Q: The target is archaemetzincin, a zinc metalloprotease: MIGILPIEGKELNEKIIKELHNYISEYFGRFGLNGEVLQKVSIRPFLYAYDEFRGQFLASEIAYKLSKICREKRLTALLGVTDVDLYVRGLNFVFGVALPPYKSAIISLHRLDPRFYGEPFDYDLFKERAIKEAVHELGHVFGLGHCADPRCVMHFSNSILDTDFKGVAFCRSCEEKIKYNIALLNLEGDE
The starting design is a 64-residue minibinder: MKNKDAHDAILVEAEIKYKGKWYRGHFTILEHDDGMVSIYLDDEFLAEIPWDEFFKLPKKYYEV

Backbone model:
């Protein structure tokens, strides 16, 4: 089971959370996994990781806590979804981070919202971007690297334009690999 | 020129062997457009090397 943990900073879009749940359940259902939305939590416990000058949270601090939750709840994977902006050392921002050995990841909706770029609110674009980023990070969680095919969801994004160009799904090669990797986890789950 | 802006990261607590020495801690792994990987250990820059070289490094992962 793939847990989806909403982490609310200011105003987390509940419709986007629902759409992520629907897409993840349907798409990963092909690999024998479903999605479950967990009880929403506040960003407030992570305020120690907030950098006031950046206006951003250090993603590693949140992500490692999610890894502990994933293990404690015995989930196959855990995806945190937040509306706060994220960074890691060495980058000005990230759309998300993954911790593949711990089957957890976090994505930020902050820079996926067209309004961040000075554009009008556009739900369909926002939703599509969120799906792409969620599937991308879950790809990492299940052992995929970046893909050279710019239409594959596992292609890296230098900017939101790269995200808009790629699709919402794995290419054939990546899909075959993730199917195999998930099948191996089912064997290990007989603990 | 924009070869360092992948805007996602792989985070792992591990031991990684690099140039004959084992490094232990929290690694941030940034993959770039040009096939290079930037490696940070506990938020300090350690190295920038080709992905193929990074992939071959001996690694030990910790359970959370």
């Amino acid at each position: 089971m793939i847990g989806i943990l909403p982490i609310e900073g200011k105003e987390l879009n509940e419709k986007i959370i629902k759409e992520l749940h629907n897409y993840i359940s349907e798409y990963f259902g092909r690999f024998g996994l479903n999605g479950e939305v967990l009880q929403k939590v506040s960003i407030r416990p992570f305020l120690y990781a907030y950098d006031e000058f950046r206006g951003q949270f250090l993603a590693s601090e949140i992500a490692y806590k999610l890894s502990k939750i994933c293990r404690e709840k015995r989930l196959t994977a855990l995806l945190g979804v937040t509306d706060v902006d994220l960074y890691v050392r060495g980058l000005n921002f990230v759309f998300g981070v993954a911790l593949p050995p711990y089957k957890s990841a976090i994505i930020s909706l902050h820079r996926l919202d067209p309004r961040f770029y000075g554009e009008p609110f556009d739900y369909d674009l926002f939703k599509e971007r969120a799906i792409k980023e969620a599937v991308h990070e879950l790809g990492h969680v299940f052992g995929l690297g970046h893909c050279a095919d710019p239409r594959c969801v596992m292609h890296f994004s230098n900017s939101i334009l790269d995200t808009d160009f790629k699709g919402v799904a794995f290419c054939r090669s990546c899909e075959e690999k993730i199917k195999y990797n998930i099948a191996l986890l089912n064997l290990e789950g007989d603990e | 020129m924009k070869n360092k802006d992948a805007h996602d990261a792989i985070l792992v607590e591990a031991e990684i062997k690099y140039k004959g020495k084992w490094y232990r801690g929290h690694f941030t792994i940034l993959e770039h457009d040009d096939g290079m990987v930037s490696i940070y250990l506990d938020d300090e820059f350690l190295a920038e090397i080709p992905w193929d070289e990074f992939f071959k490094l001996p690694k030990k992962y910790y359970e959370v």
How does it sit?

A: Its first strand pairs with a target strand through backbone hydrogen bonds from binder Ala9 and Leu11 to target Ala98. In the preceding loop, binder His7 lies against target Phe93 and Phe95, and binder Asp8 hydrogen-bonds to target His136, His140 and His146. The binder's tail reaches target Arg71 and Tyr102. All structures and outcomes here are computed predictions, and real binding may differ.

Q: Binder Val12 touches target Pro101, and its backbone bonds to target Tyr64. Binder Asp33 meets target Phe156 and hydrogen-bonds to target Asn158. What does p.Val12Met/p.Asp33Glu do?

A: It is predicted to stabilize the complex greatly, so this candidate becomes the parent, the design that further swaps build on. Met12 keeps valine's contacts, while Glu33 stays against target Phe156 but loses the hydrogen bond. The longer side chains may fit better, but the contacts don't explain the gain, and neither swap can be credited alone.

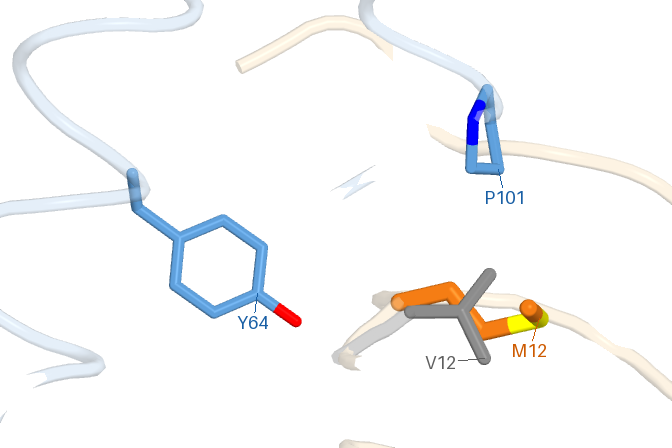
The p.Val12Met swap beside target Tyr64 and Pro101, with the old side chain gray, the new one orange and target residues blue. The close-ups each come from a single predicted structure, whose polar contacts are dashed; the discussion ignores those that don't recur across predictions.

Q: Binder Lys4 only grazes the target loop around Leu91, and binder Met12 rests on target Pro101. What about p.Lys4Arg/p.Met12Arg?

A: This candidate is predicted to bind far more weakly, and the parent stays. No reliable pose emerges. A charge may be unwelcome beside the nonpolar proline, though either swap could be responsible.

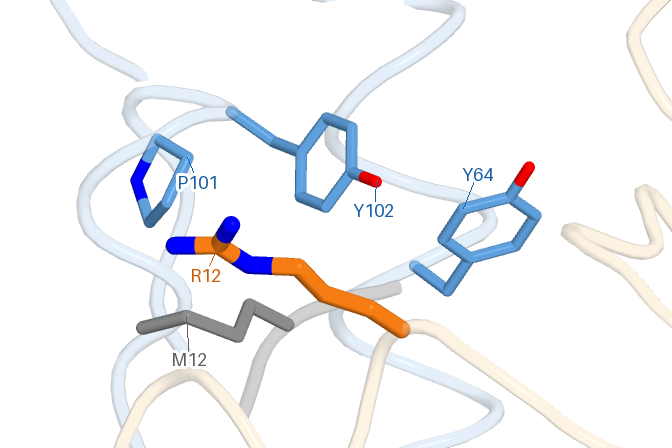
The p.Met12Arg swap with target Tyr64, Pro101 and Tyr102.

Q: Binder Tyr61 also leans on target Pro101. How does p.Tyr61Ile fare?

A: Predicted binding is about the same, so the parent keeps tyrosine. Isoleucine touches target Pro101 and Tyr102, suggesting that a branched nonpolar side chain can stand in for the ring.

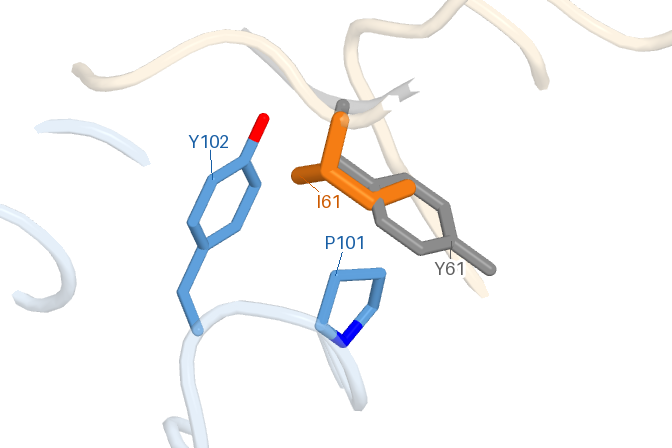
The p.Tyr61Ile swap with target Pro101 and Tyr102.

Q: Binder Glu13 bonds through its backbone to target Tyr64 and Tyr102. What follows from p.Glu13His?

A: The candidate is predicted to bind more tightly and becomes the parent. His13 keeps both bonds and lays its ring against target Tyr64, while binder Ala9 gains a backbone bond to target Gly96. A ring probably suits that aromatic neighbor better than a carboxylate does.

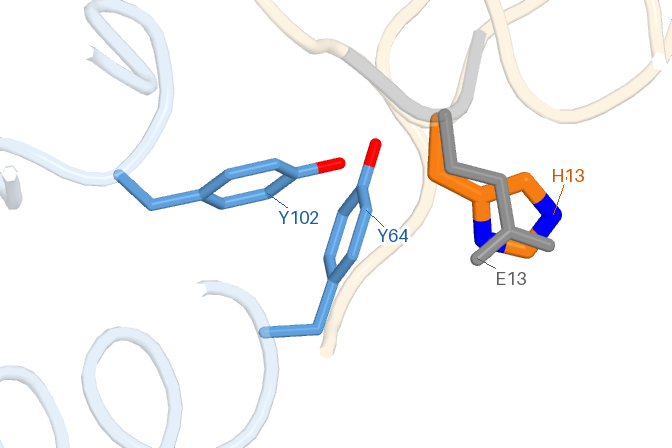
The p.Glu13His swap with target Tyr64 and Tyr102.

Q: Binder His26, on the second strand, also contacts target Tyr64. And p.His26Leu?

A: It is predicted to destabilize the complex severely. Leucine only brushes target Ser60, and target Tyr64 loses its contacts with binder His13 and its bond to the Met12 backbone. His26 may hold that tyrosine where the binder's first strand can use it.

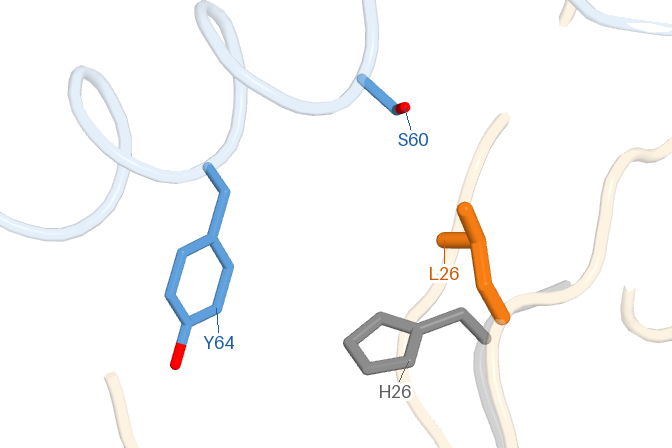
The p.His26Leu swap with target Ser60 and Tyr64.

Q: Binder Asn3 hardly reaches target Phe156, while binder Ile10 sits against target Pro100 and His140. What happens with p.Asn3Met/p.Ile10Tyr?

A: Much weaker binding is predicted. Met3 skims target Leu91, and Tyr10 adds a hydrogen bond to target His140, but binder His7 loses its contact with target Phe93 and its bonds to target Phe95 and Asn158. One or both swaps may displace the binder's loop, costing more than the new bond returns.

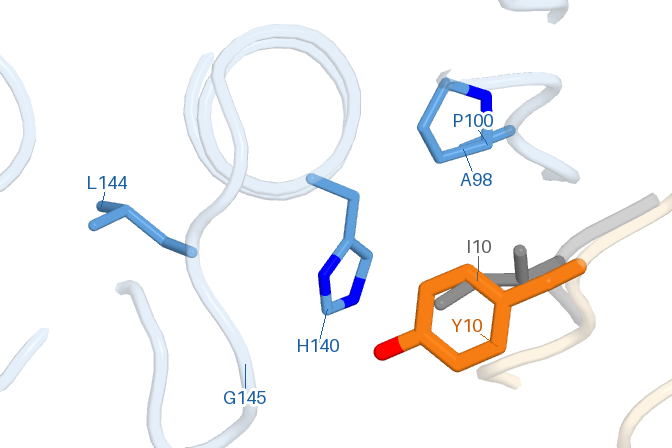
The p.Ile10Tyr swap amid target residues including Pro100 and His140.

Q: Binder Glu31, on the second strand, lies against target Gly145 and His146 and bonds to the latter's backbone. What does p.Glu31Gly do?

A: This swap is predicted to stabilize the complex and joins the parent. Glycine itself makes little contact, but the binder's helix makes more: its Trp51 now meets target His146, and its Phe55 meets target Gly145. Removing the glutamate side chain probably lets these aromatics settle onto the target loop.

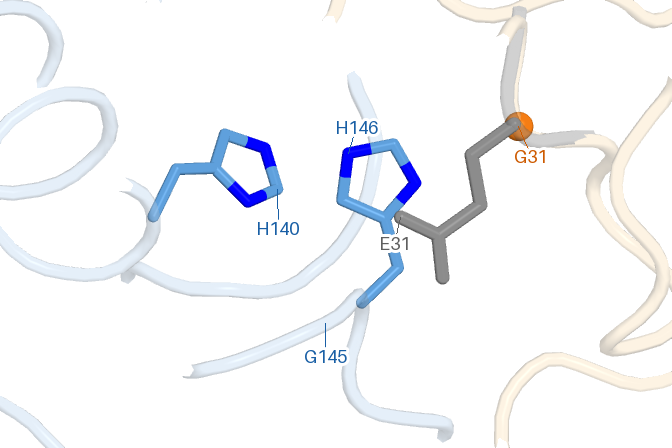
The p.Glu31Gly swap with target His140, Gly145 and His146.

Q: Binder Leu11 nestles among target Ser60, Val97 and Leu99. How about p.Leu11Arg?

A: The candidate is predicted to bind far more weakly. Arginine keeps those neighbors and the strand pairing, but the helix contacts just gained disappear. Burying a charge in this largely nonpolar patch is a likely cost.

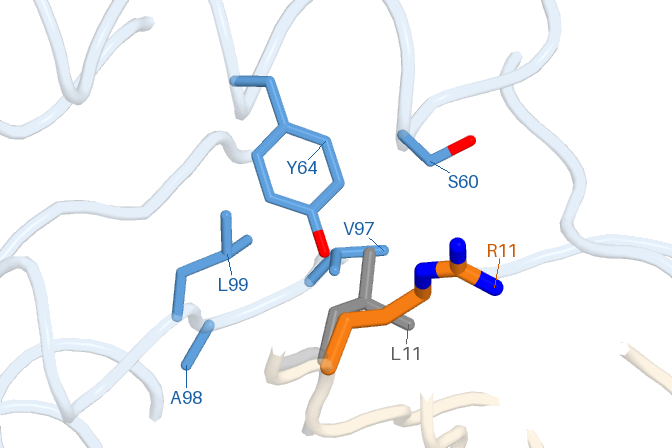
The p.Leu11Arg swap amid target residues including Ser60, Val97 and Leu99.

Q: Binder Tyr62, in the tail, bonds to target Tyr102 through its backbone. What comes of p.Tyr62Leu?

A: It is predicted to destabilize the complex. That bond survives, but binder Val64 loses its bond to target Arg71, and binder His13 no longer rests against target Tyr64. The tail may shift, and new contacts from binder Leu11 and Val64 to target Tyr64 apparently don't compensate.

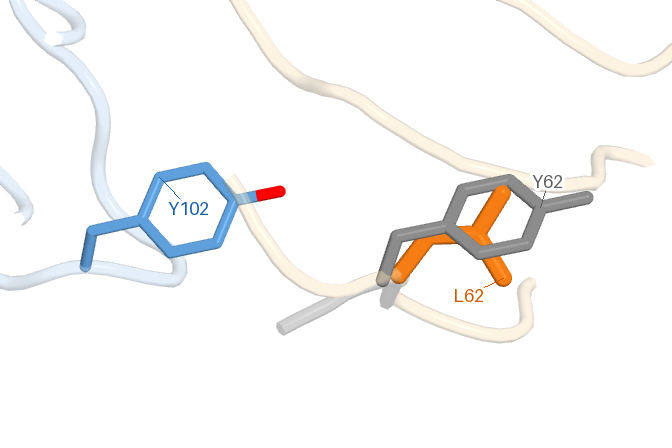
The p.Tyr62Leu swap beside target Tyr102.

Q: Binder Trp51 covers target Gly145 and His146. What is expected of p.Trp51Leu?

A: A large destabilization is predicted. Leucine reaches only target Gly145, and binder Ala9 loses its backbone bond to target Gly96. Leucine seems too small to span the loop as the broad indole ring does.

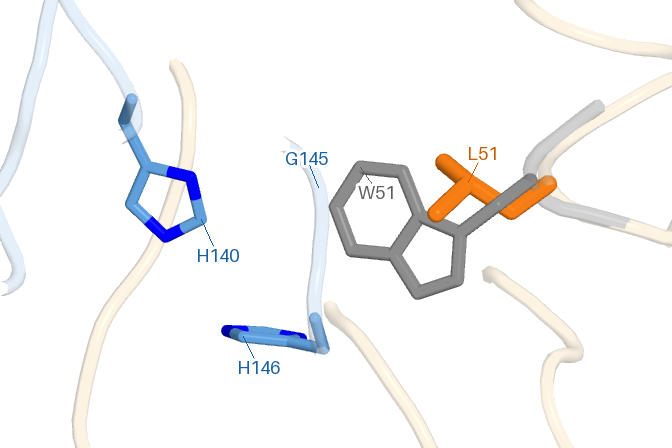
The p.Trp51Leu swap with target His140, Gly145 and His146.

Q: Binder Val64 touches target Ser67 and Tyr102, with a backbone bond to target Arg71. And p.Val64Met?

A: It is predicted to leave binding essentially unchanged and isn't carried forward. Methionine lies against target Tyr64, Leu99 and Tyr102, while binder His13 and His26 lose their hold on target Tyr64. The gains and losses plausibly cancel.

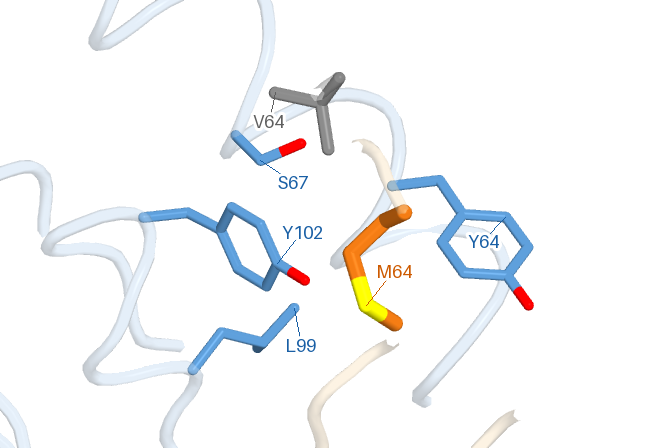
The p.Val64Met swap with target Tyr64, Ser67, Leu99 and Tyr102, the old binder overlaid on the new pose.

Q: Back at binder Tyr62, with its backbone bond to target Tyr102, what does p.Tyr62Glu do?

A: This candidate is predicted to bind more weakly. The bond again persists, though binder Trp51 loses contact with target His146. Since both leucine and glutamate fall short, the tyrosine ring may help the binder hold its shape.

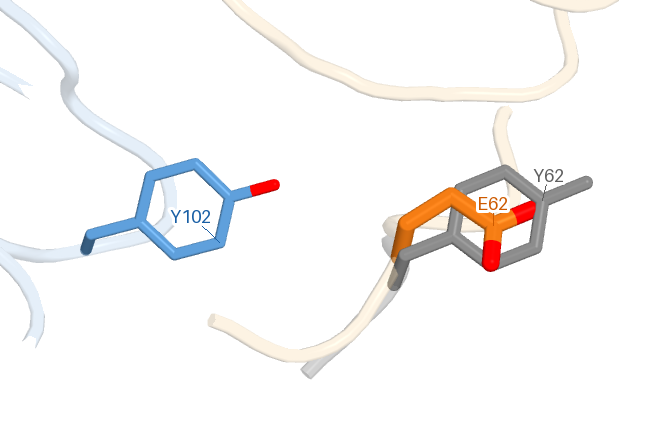
The p.Tyr62Glu swap beside target Tyr102.

Q: And p.Trp51Tyr, where the binder's tryptophan spans target Gly145 and His146?

A: The swap is predicted to destabilize the complex. Tyrosine touches only target Gly145, which binder Phe55 no longer contacts. The penalty is milder than with leucine, consistent with a smaller ring partly replacing the indole.

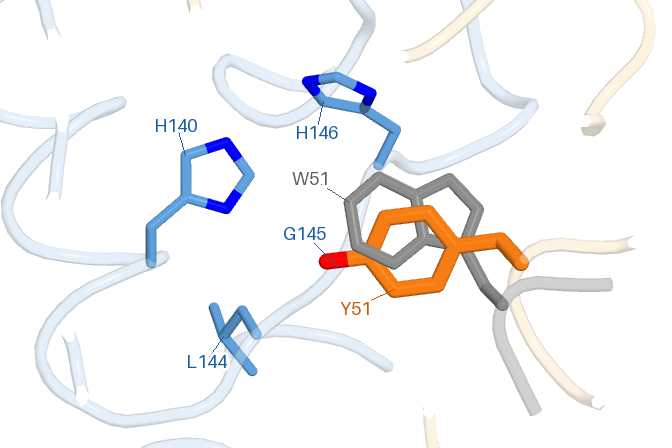
The p.Trp51Tyr swap with target His140, Leu144, Gly145 and His146.

Q: Binder Leu11 contacts target Ser60, Val97 and Leu99, and binder Tyr61 contacts target Pro101. How does p.Leu11Glu/p.Tyr61Pro fare?

A: It is predicted to bind much more weakly. Glu11 hydrogen-bonds to target Ser60 but puts a charge beside target Val97 and Leu99. Pro61 still meets target Pro101, yet binder Val64 loses its contacts. Charge burial and a tail redirected by proline could both contribute.

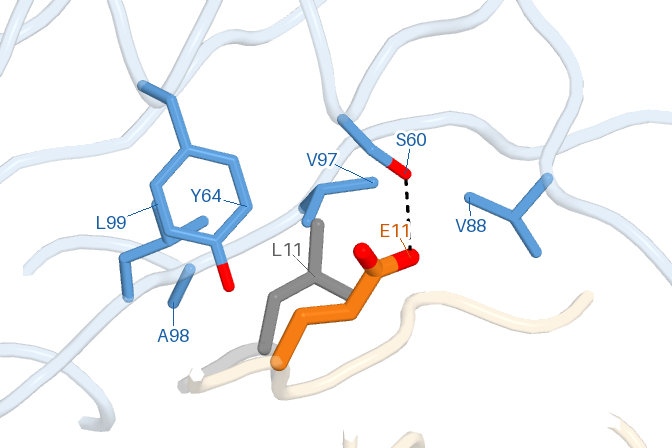
The p.Leu11Glu swap amid target residues including Ser60, Val97 and Leu99.

Q: Binder Ala9 touches target Val88 and pairs with the backbone of target Gly96 and Ala98. What about p.Ala9Leu?

A: It is predicted to destabilize the complex strongly. Leucine adds contact with target Val97, but the bond to target Gly96 goes, as does the one from binder His13 to target Tyr64. The extra bulk probably wedges the paired strands partly apart.

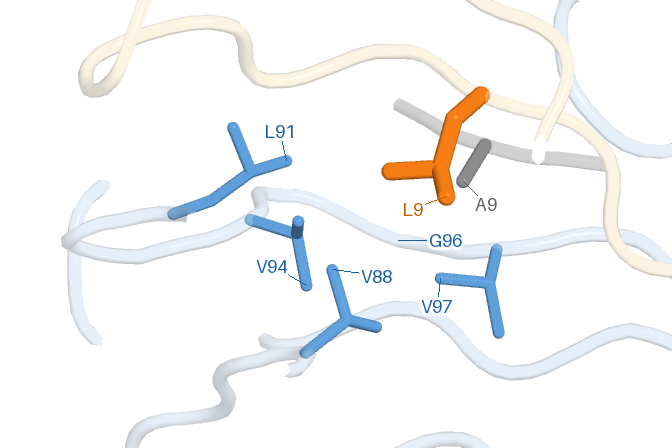
The p.Ala9Leu swap amid target residues including Val88, Gly96 and Val97.

Q: Binder His26 rests against target Tyr64, and binder Glu63, in the tail, scarcely reaches target Arg71. What happens with p.His26Tyr/p.Glu63Trp?

A: This candidate is predicted to bind far more weakly. Tyr26 still meets target Tyr64 and Trp63 lies against target Arg71, but binder His13 no longer leans on target Tyr64, and binder Trp51 leaves target His146. The larger ring at position 26 may crowd binder His13, though the two swaps' effects can't be separated.

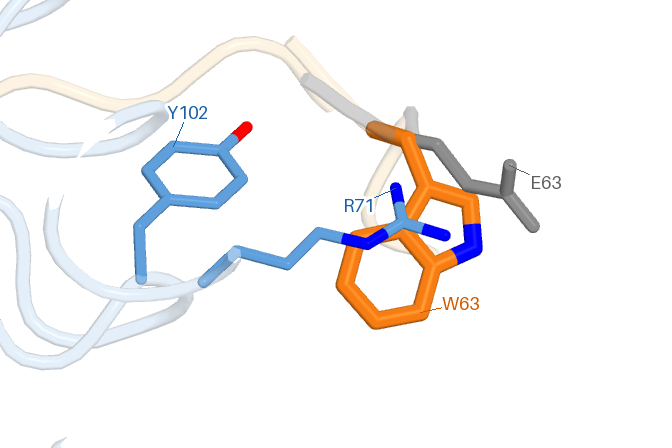
The p.Glu63Trp swap with target Arg71 and Tyr102.

Q: Binder Glu33 sits in a loop against target Phe156. What does p.Glu33Tyr give?

A: Weaker binding is predicted, so the parent stays. Tyrosine touches the same phenylalanine, and the contacts offer no explanation for the drop.

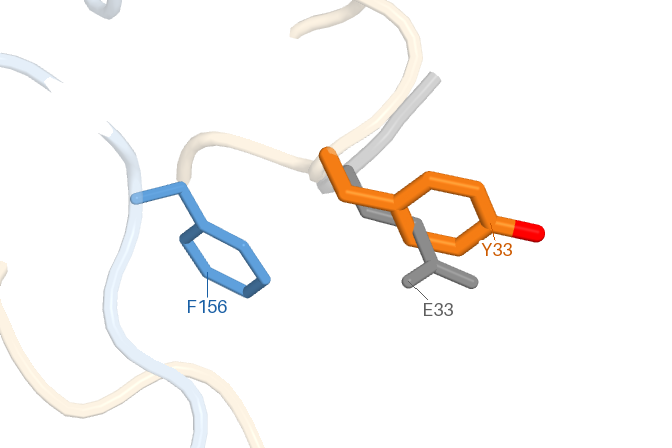
The p.Glu33Tyr swap beside target Phe156.

Q: Which design ranks highest overall?

A: The parent carrying p.Val12Met/p.Glu13His/p.Glu31Gly/p.Asp33Glu, which has a confidently modelled interface and is predicted to bind far more tightly than the start: MKNKDAHDAILMHAEIKYKGKWYRGHFTILGHEDGMVSIYLDDEFLAEIPWDEFFKLPKKYYEV

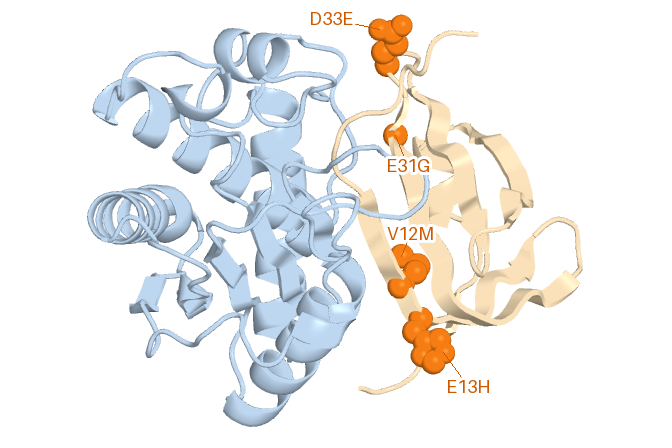
The final complex, with the target pale blue, the binder pale orange and the side chains that differ from the start as orange spheres.

Q: What does this target want from a binder?

A: The predictions favor a strand paired with target Gly96 and Ala98, with small alanine at binder position 9 and nonpolar leucine at 11. Binder His7 and Asp8, never varied here, appear to anchor the preceding loop. Histidines at binder positions 13 and 26 suit target Tyr64, and glycine at 31 seems to give binder Trp51 and Phe55 room on the loop around target Gly145. Binder Met12 and Glu33 are favored as a pair, and tyrosine is preferred at 62, while 61 tolerates isoleucine and 64 methionine. The predictions disfavor bulk at 9, charge at 11, leucine at 26, tyrosine at 33 and smaller replacements for tryptophan at 51.